# Designing a minibinder for a Bacteroidota DUF1579 protein

The target is a DUF1579 domain-containing protein from Bacteroidota, and the sequence used may be just one domain of it.

Target sequence: MKKLITLSILILIALAGSGQSNTFARLSFLFGDWQGTGSGFGNNQSTITASYKPVMDGSFIEVNHDSRFQPTSQNPNGEHHTDQGMISFDKARKVIVFRQFNNEGYINQYVLVDSLSTTDFLVFQTENIENFVPGGSARWTIEKKSDSEIETNFYVTFPGRDAACFGTNKLSKQ

The site spans several strands and their adjoining loops, with a mix of aromatic and polar residues. The starting design was a helical minibinder of 63 residues.

Starting sequence: MLEGLTQQKVLRAINEFLLAVPPEEIEEVFKEIEKKKTVEEILQYLYDRNPELGEEFERRARQ

Predicted starting complex, target first:
């Protein structure tokens, strides 16, 4: 009786803990380190690393992406692209915000679009992009393929145009 | 000029061309790029419109 009651209490505590959502629960599958490949225009393929880490006592998620193209005869120095940023929660609007800085100098402020998102498909849409043409916007999507596999797509909308895909990353958890 | 460009360089080029368009011309430029079928055709139009900037971008892209 005593051991059975103790086990029941531990199970209830575990279920209660897992049943409580935190601010970033819907993003928790991303936490950790990822590696894979990116593709875009032509036959160019990049090597990608990414990380998503709760920081500052869980108040933010630190996001880093690193993309590299190997040297070729047409591009003898290769290329190295980086971005970093923070995911936060806007308590007043009750939305997840992602502020991303890249080495091209753009600053993308995304919000998670709940009406377009599901458990396995997250849609981030920019509210503003600094150092970008006025009226331009971007969309970043994350598809959960499994517990260890994601596919992300990056779309850009120039004023007067439909969105165009500027990159696809296929990533596996490390 | 467009051969071998990565998607990041293509995006940067388009953005730089558009930022250089005078305010009184920007609506016409948006209408013209709307007519293009591909990103490559957009880049070619923008390059033809401002070849000096295109050459500067190509110079930087090869660093």
């Amino acid at each position: 009786m005593k051991k059975l009651i103790t086990l029941s209490i531990l199970i209830l505590i575990a279920l209660a803990g897992s049943g409580q959502s935190n601010t970033f629960a819907r993003l928790s599958f991303l936490f950790g380190d990822w590696q894979g490949t990116g593709s875009g225009f032509g036959n160019n393929q990049s090597t990608i690393t990414a990380s998503y880490k709760p920081v500052m006592d869980g108040s933010f998620i630190e996001v880093n992406h690193d993309s590299r193209f190997q040297p070729t005869s047409q591009n003898p120095n290769g290329e190295h692209h980086t971005d970093q940023g923070m995911i936060s929660f806007d308590k007043a609007r009750k939305v997840i915000v992602f502020r991303q800085f890249n080495n091209e100098g753009y600053i993308n402020q995304y919000v998670l679009v709940d009406s377009l998102s599901t458990t396995d498909f997250l849609v981030f849409q920019t509210e503003n992009i600094e150092n970008f043409v006025p009226g331009g916007s971007a969309r970043w999507t994350i598809e959960k393929k499994s517990d260890s596999e994601i596919e992300t797509n990056f779309y850009v909308t120039f004023p007067g145009r439909d969105a165009a895909c500027f990159g696809t990353n296929k990533l596996s958890k490390q | 000029m467009l051969e071998g460009l990565t998607q990041q360089k293509v995006l940067r080029a388009i953005n730089e061309f558009l930022l250089a368009v005078p305010p009184e011309e920007i609506e016409e430029v948006f209408k013209e790029i709307e007519k293009k079928k591909t990103v490559e055709e957009i880049l070619q139009y923008l390059y033809d419109r401002n070849p000096e900037l295109g050459e500067e971008f190509e110079r930087r892209a090869r660093q």

Nothing was tested at the bench, so all structures and binding effects here are model predictions. In each round, a script made substitutions in the current lead, meaning the best design up to that point.

## Round 1: R12D/N15R/L18A/L19R

R12D/N15R/L18A/L19R ranked far worse than the starting design and was dropped. In the binder's first helix, Arg12 had formed a salt bridge with target Glu104, Asn15 had hydrogen-bonded to the backbone of target Asn131 and Val133, and Leu18 had rested against target Val133 and Phe158. The variant could not be placed reliably. Charge repulsion, lost hydrogen bonds and lost packing are all plausible causes.

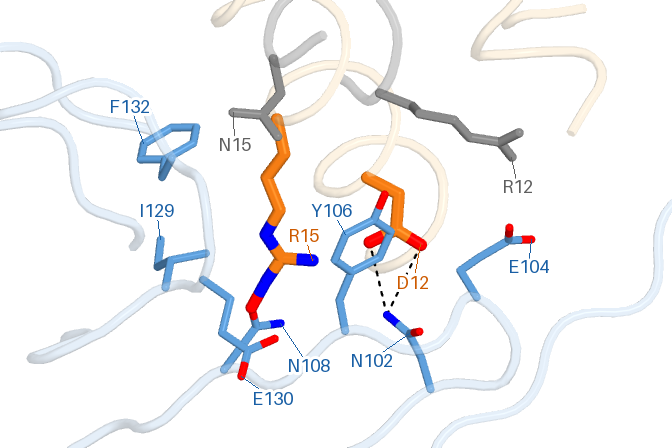
N15R and R12D, with old side chains in gray, new ones in orange, and target residues including Glu104, Tyr106 and Phe132 in blue. The close-ups each come from a single predicted structure, whose polar contacts are dashed; some don't hold up in repeat predictions, and the text doesn't count them.

## Round 2: G4N/L19F

G4N/L19F was predicted to be very harmful, so the starting design stayed. Binder Gly4, in the opening loop, had only grazed target Asn44 and Gln74, and Leu19 in helix 1 had only grazed the target loop from Asn131 to Pro134. No dependable complex emerged, and such marginal contacts do not explain why.

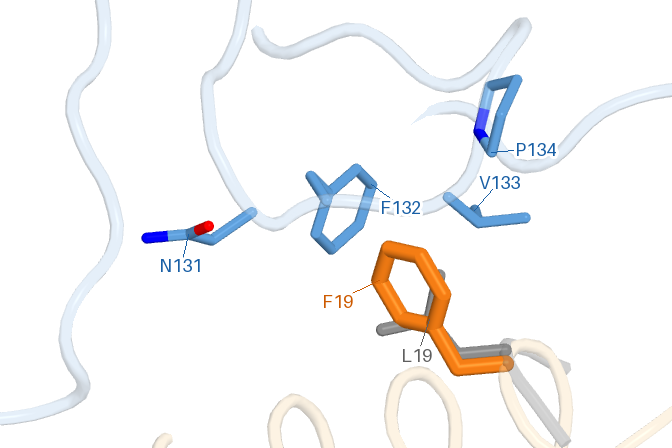
L19F beside target Asn131, Phe132, Val133 and Pro134.

## Round 3: G4S/Q8Y/F30M

Predicted binding was stronger with G4S/Q8Y/F30M, which became the current lead. Binder Gln8 in helix 1 had touched target His81, whereas Tyr8 reached Phe69 as well, a reasonable fit for an aromatic side chain between rings. Binder Ser4 settled against target Gln74, and Met30 in helix 2 kept target Pro159 but gave up Val133.

Target Tyr106 also gained packing from binder Leu11 and a hydrogen bond from binder Asn15. The tyrosine at position 8 is an appealing explanation, but it was not tested alone.

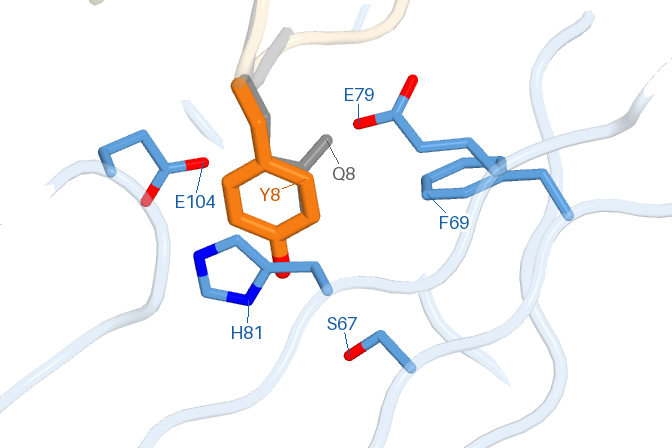
Q8Y with target Ser67, Phe69, Glu79, His81 and Glu104.

## Round 4: I33V/E34M

I33V/E34M ranked about the same as the current lead and was not kept. In binder helix 2, Val33 preserved both the packing and the backbone hydrogen bond with target Arg161. Met34 lay against target Gly160 and lacked the backbone bond that Glu34 had made to Arg161. Binder Asn15 also lost its bond to target Tyr106, which suggests that neither lost bond was essential.

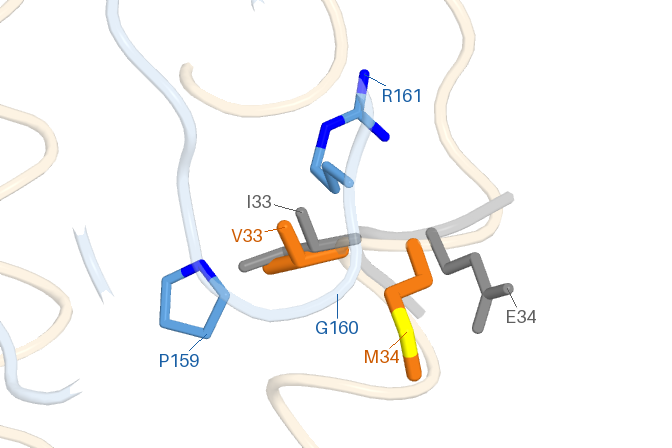
E34M and I33V near target Pro159, Gly160 and Arg161.

## Round 5: I14L/K36P

I14L/K36P was predicted to weaken binding greatly and was discarded. Binder Leu14 in helix 1 kept the contact with target Phe158 and added Phe166. In the loop after helix 2, however, Pro36 made no lasting contact, and the backbone bonds from binder positions 34 and 36 to target Arg161 disappeared. Proline restricts backbone geometry and may have reshaped this loop, although Leu14 could share the blame.

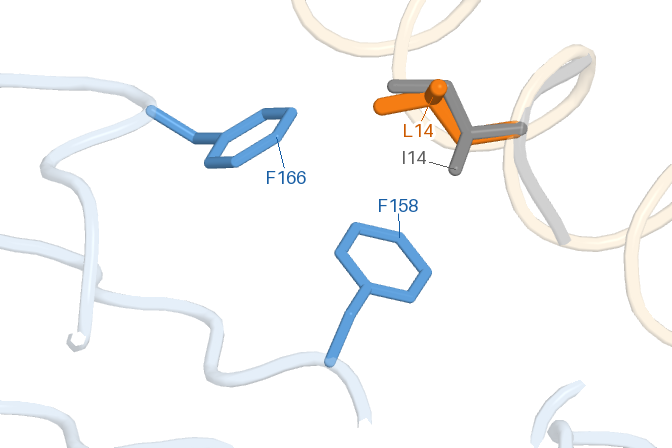
I14L next to target Phe158 and Phe166.

## Round 6: L5R/T6I/I14T

With L5R/T6I/I14T the design ranked lower, and the current lead held. Binder Leu5 had made a backbone hydrogen bond to target Asn44, while Arg5 leaned on Asn43. Binder Thr6 had touched target Phe69 and hydrogen-bonded to Glu79, but Ile6, which has no hydroxyl, did neither. The smaller Thr14 lost target Phe158.

The binder also shifted, with its Ser4 forming backbone bonds to target Phe41 and Gly42. These apparently did not make up for the losses.

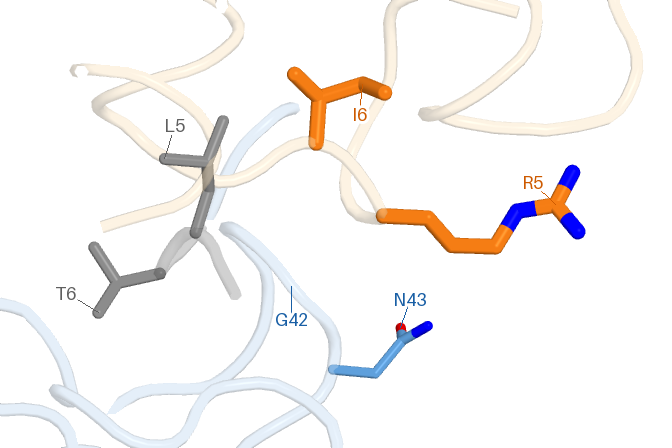
T6I and L5R near target Gly42 and Asn43, with the old binder overlaid on the new pose.

## Round 7: T6N/Q7M/Q63A

T6N/Q7M/Q63A ranked far lower and was rejected. Binder Asn6 kept target Phe69 but lost the hydrogen bond to Glu79. At the start of helix 1, Met7 left target Gly40 and Phe41 for Phe154 and Gly167, retaining Phe166. The binder's terminal Ala63 gained a backbone bond to target Asn77. As in round 6, losing Glu79 may have mattered, and so may the changed position of side chain 7.

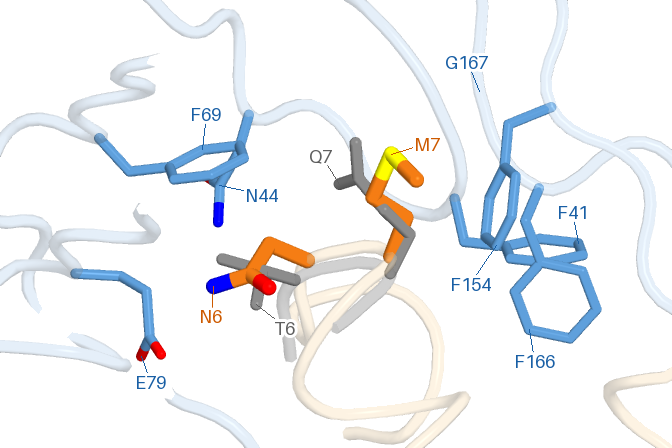
Q7M and T6N with target residues including Phe41, Phe69, Glu79, Phe154 and Phe166.

## Round 8: I33M/E34R

I33M/E34R was predicted to be helpful and was carried forward. Binder Met33 held target Arg161 through packing and a backbone bond, as isoleucine had. Arg34 exchanged the backbone bond to Arg161 for contact with target Gly160. Round 4 made the same exchange without benefit, so the contacts do not explain the gain. The flexible methionine might simply fit better along the arginine.

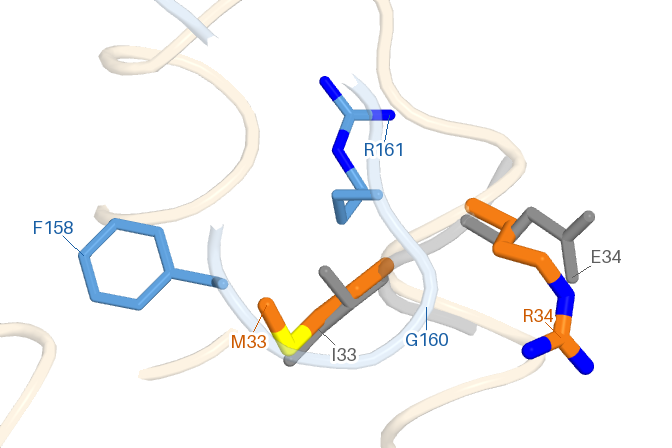
I33M and E34R beside target Phe158, Gly160 and Arg161.

## Round 9: Y8S/N15T/K36F

Predicted binding was much weaker for Y8S/N15T/K36F, which was set aside. Binder Ser8 hydrogen-bonded to target His81 but no longer reached Phe69. Thr15 touched target Tyr106 and Phe132, yet made none of asparagine's hydrogen bonds to Tyr106 or the backbone of Asn131 and Val133. Binder Phe36 preserved the backbone bond to target Arg161, making the helix 1 changes the likelier causes.

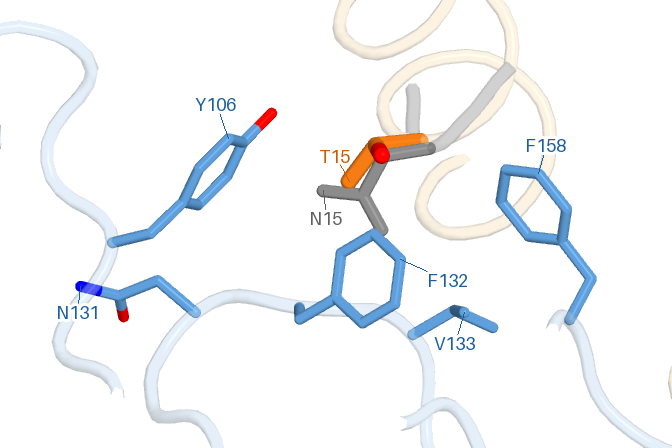
N15T among target Tyr106, Asn131, Phe132, Val133 and Phe158.

## Round 10: E3T/L11W/N15W/Q63L

E3T/L11W/N15W/Q63L ranked far worse, leaving the current lead in place. Binder Leu11 had sat in a pocket of target Tyr106, Phe132, Phe154, Val156, Phe158 and Phe166, with Asn15 one helical turn away. Binder Glu3 and Gln63 had made backbone bonds to target Asn44 and Asn77, respectively. The model found no trustworthy placement, perhaps because the tryptophans were too bulky for this closely fitted surface.

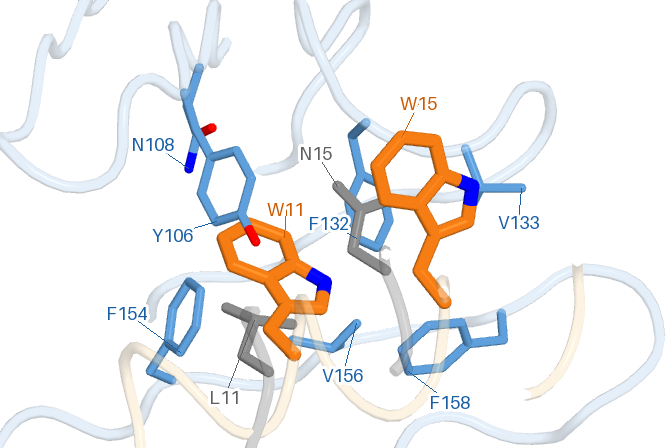
L11W and N15W with target residues including Tyr106, Phe132, Phe154 and Phe158.

## Round 11: T6V/Y8H/I14Q

T6V/Y8H/I14Q was predicted to be very harmful and went no further. Its binding position was uncertain, so only the old contacts offer clues. Valine removed the binder hydroxyl suited to target Glu79, histidine offered a smaller ring to target Phe69 and His81, and glutamine put a polar group where Ile14 had met target Phe158.

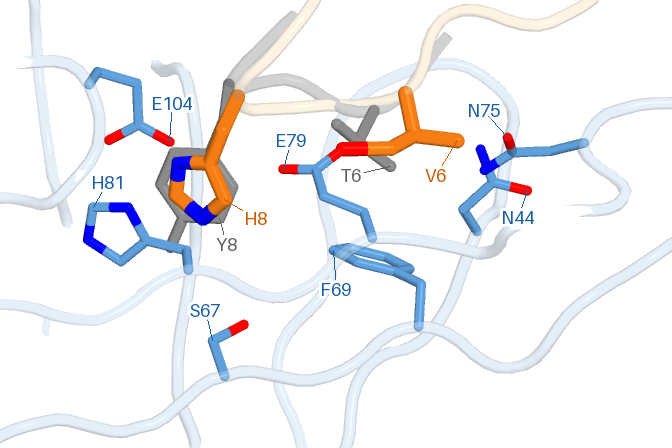
Y8H and T6V near target residues including Phe69, Glu79 and His81.

## Round 12: L5N/L11M

L5N/L11M was predicted to be harmless but brought no gain, and it was not adopted. Binder Asn5 kept the bond to target Asn44, as a backbone interaction often can after a side chain changes. Met11 retained leucine's pocket contacts except target Phe158. The pocket seems to accept another hydrophobic residue of similar size.

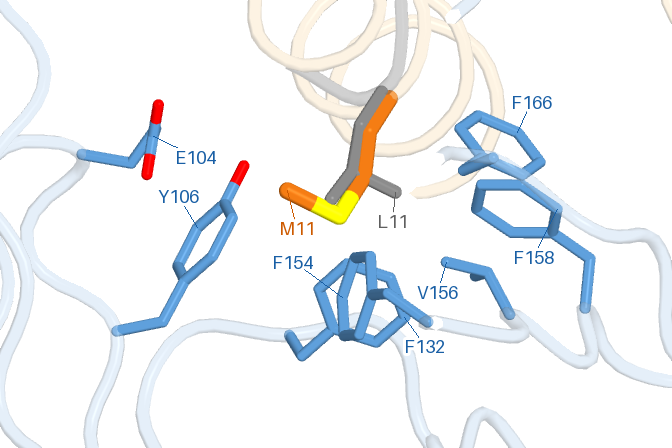
L11M among target residues including Tyr106, Phe132, Phe154, Val156 and Phe166.

## Round 13: L11A/I42R

L11A/I42R was predicted to weaken binding and was dropped. Binder Ala11 reached only Phe166 in the target pocket. In helix 3, Ile42 had rested against target Arg161, whereas Arg42 merely brushed Asp162, and binder Met33 lost its hold on Arg161 too. An underfilled pocket and repulsion between arginines could each have contributed.

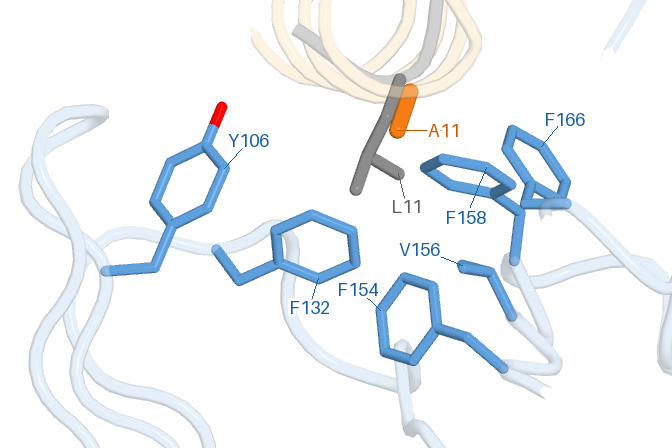
L11A with target Tyr106, Phe132, Phe154, Val156, Phe158 and Phe166.

## Round 14: V10F/Q63D

The V10F/Q63D variant ranked worse and was not kept. Binder Val10 in helix 1 had touched target Phe41 and Phe166, but Phe10 met only Phe41. At the binder's end, Asp63 lost the backbone bond to target Asn77. That bond had also vanished harmlessly in round 12, so an awkward fit of the larger ring seems more likely.

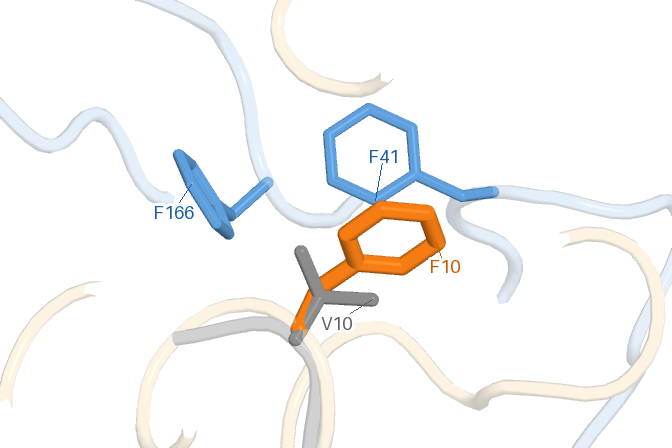
V10F beside target Phe41 and Phe166.

## Round 15: K9Q/M30I/K37E/I42L

K9Q/M30I/K37E/I42L ranked higher and became the current lead. In helix 1, binder Lys9 had formed a salt bridge with target Glu79. Gln9 stayed against Glu79 and hydrogen-bonded to target Asn75, a suitable partner for a neutral amide. Binder Ile30 and Leu42 maintained contact with target Pro159 and Arg161, respectively.

Binder Glu37 only skimmed Arg161, though a negative charge may be more welcome there than lysine was. Binder Tyr8 also gained packing with target Glu104, and Asn15 with target Tyr106. No single substitution can take the credit.

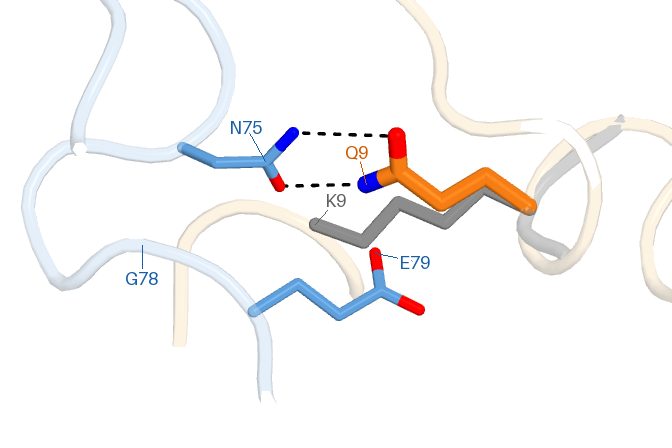
K9Q near target Asn75, Gly78 and Glu79.

## Round 16: V39P/L53K/E58I

Predicted binding was essentially unchanged by V39P/L53K/E58I, so the current lead stayed. Binder Pro39 kept valine's contacts with target Phe41 and Phe166 and added Ala164. It sat at the beginning of helix 3, the part of a helix where proline is usually best tolerated. Binder positions 53 and 58, in helix 4, had no lasting target contact before or after.

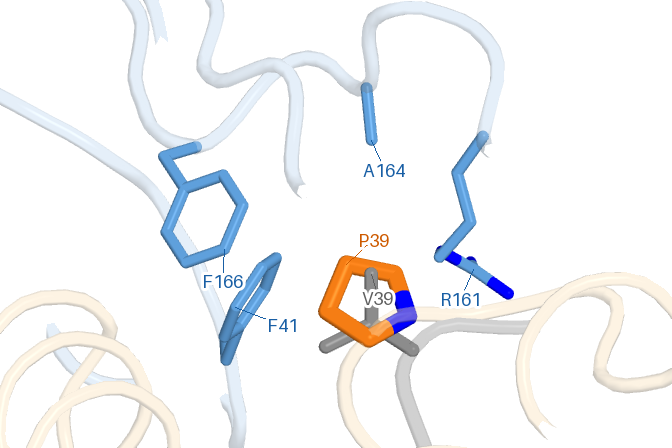
V39P with target Phe41, Arg161, Ala164 and Phe166.

## Round 17: I14H/L42S/R62Y

I14H/L42S/R62Y was predicted to be harmful and was rejected. Binder His14 still touched target Phe158, Ser42 still touched target Arg161, and Tyr62 in helix 4 gained target Gln74 and Asn75. A surviving contact can still be a poorer one, and the polar residues at 14 and 42 probably offered less hydrophobic packing. The binder's Leu2 and Glu3 also let go of target Phe41 and Asn44.

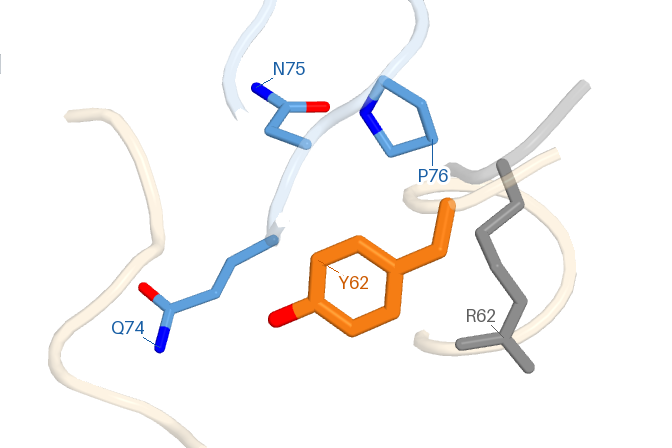
R62Y beside target Gln74, Asn75 and Pro76.

## Round 18: V10I/L19M

V10I/L19M ranked about level with the current lead and was not adopted. Binder Met19 lay against target Val133, as leucine had. Ile10 kept target Phe41 and lost Phe166, just like Phe10 in round 14. That lost contact alone therefore seems insufficient to explain the earlier setback, for which ring size remains a possible cause.

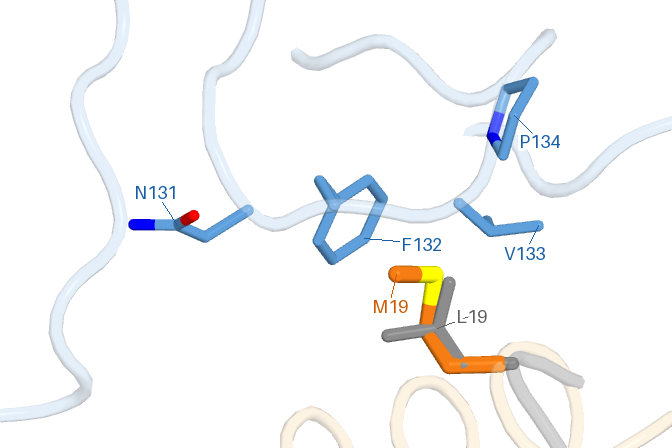
L19M next to target Asn131, Phe132, Val133 and Pro134.

## The final design

The best design came from round 15 and ranked far better than the start, with a confidently predicted interface. It carried G4S/Q8Y/K9Q/F30I/I33M/E34R/K37E/I42L relative to the starting sequence.

Final sequence: MLESLTQYQVLRAINEFLLAVPPEEIEEVIKEMRKKETVEELLQYLYDRNPELGEEFERRARQ

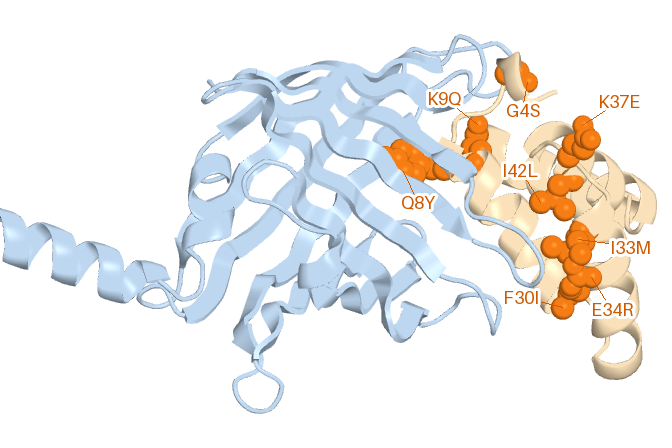
The whole final complex, with the target in pale blue, the binder in pale orange, and side chains that differ from the start as orange spheres.

## What this target wants from a binder

The predictions favor an interface built on binder helix 1, although substitutions always came in groups and each preference is an inference. Position 11 suits leucine or methionine in the aromatic pocket around target Phe132, Phe154 and Phe166. Around it, the favored binder residues are valine or isoleucine at 10, isoleucine at 14 and leucine at 18, with tyrosine at 8 against target Phe69 and His81.

The favored polar contacts are specific. Binder Asn15 bonds to target Tyr106 and the backbone of Asn131 and Val133, Thr6 to target Glu79, and Gln9 to target Asn75, while Arg12 pairs with target Glu79 and Glu104. A second patch holds target Arg161 through the binder backbone at 33 and 36 and the hydrophobic side chains at 33 and 42. Nearby, valine or proline at binder position 39 covers target Phe41 and Phe166.

The predictions argue against very small or very large residues at binder position 11, an aromatic ring at 10, polar residues at 14 or 42, an acid at 12, proline at 36, and replacing Thr6 or Asn15. Binder positions 30, 33 and 34 appear to leave more room for variation.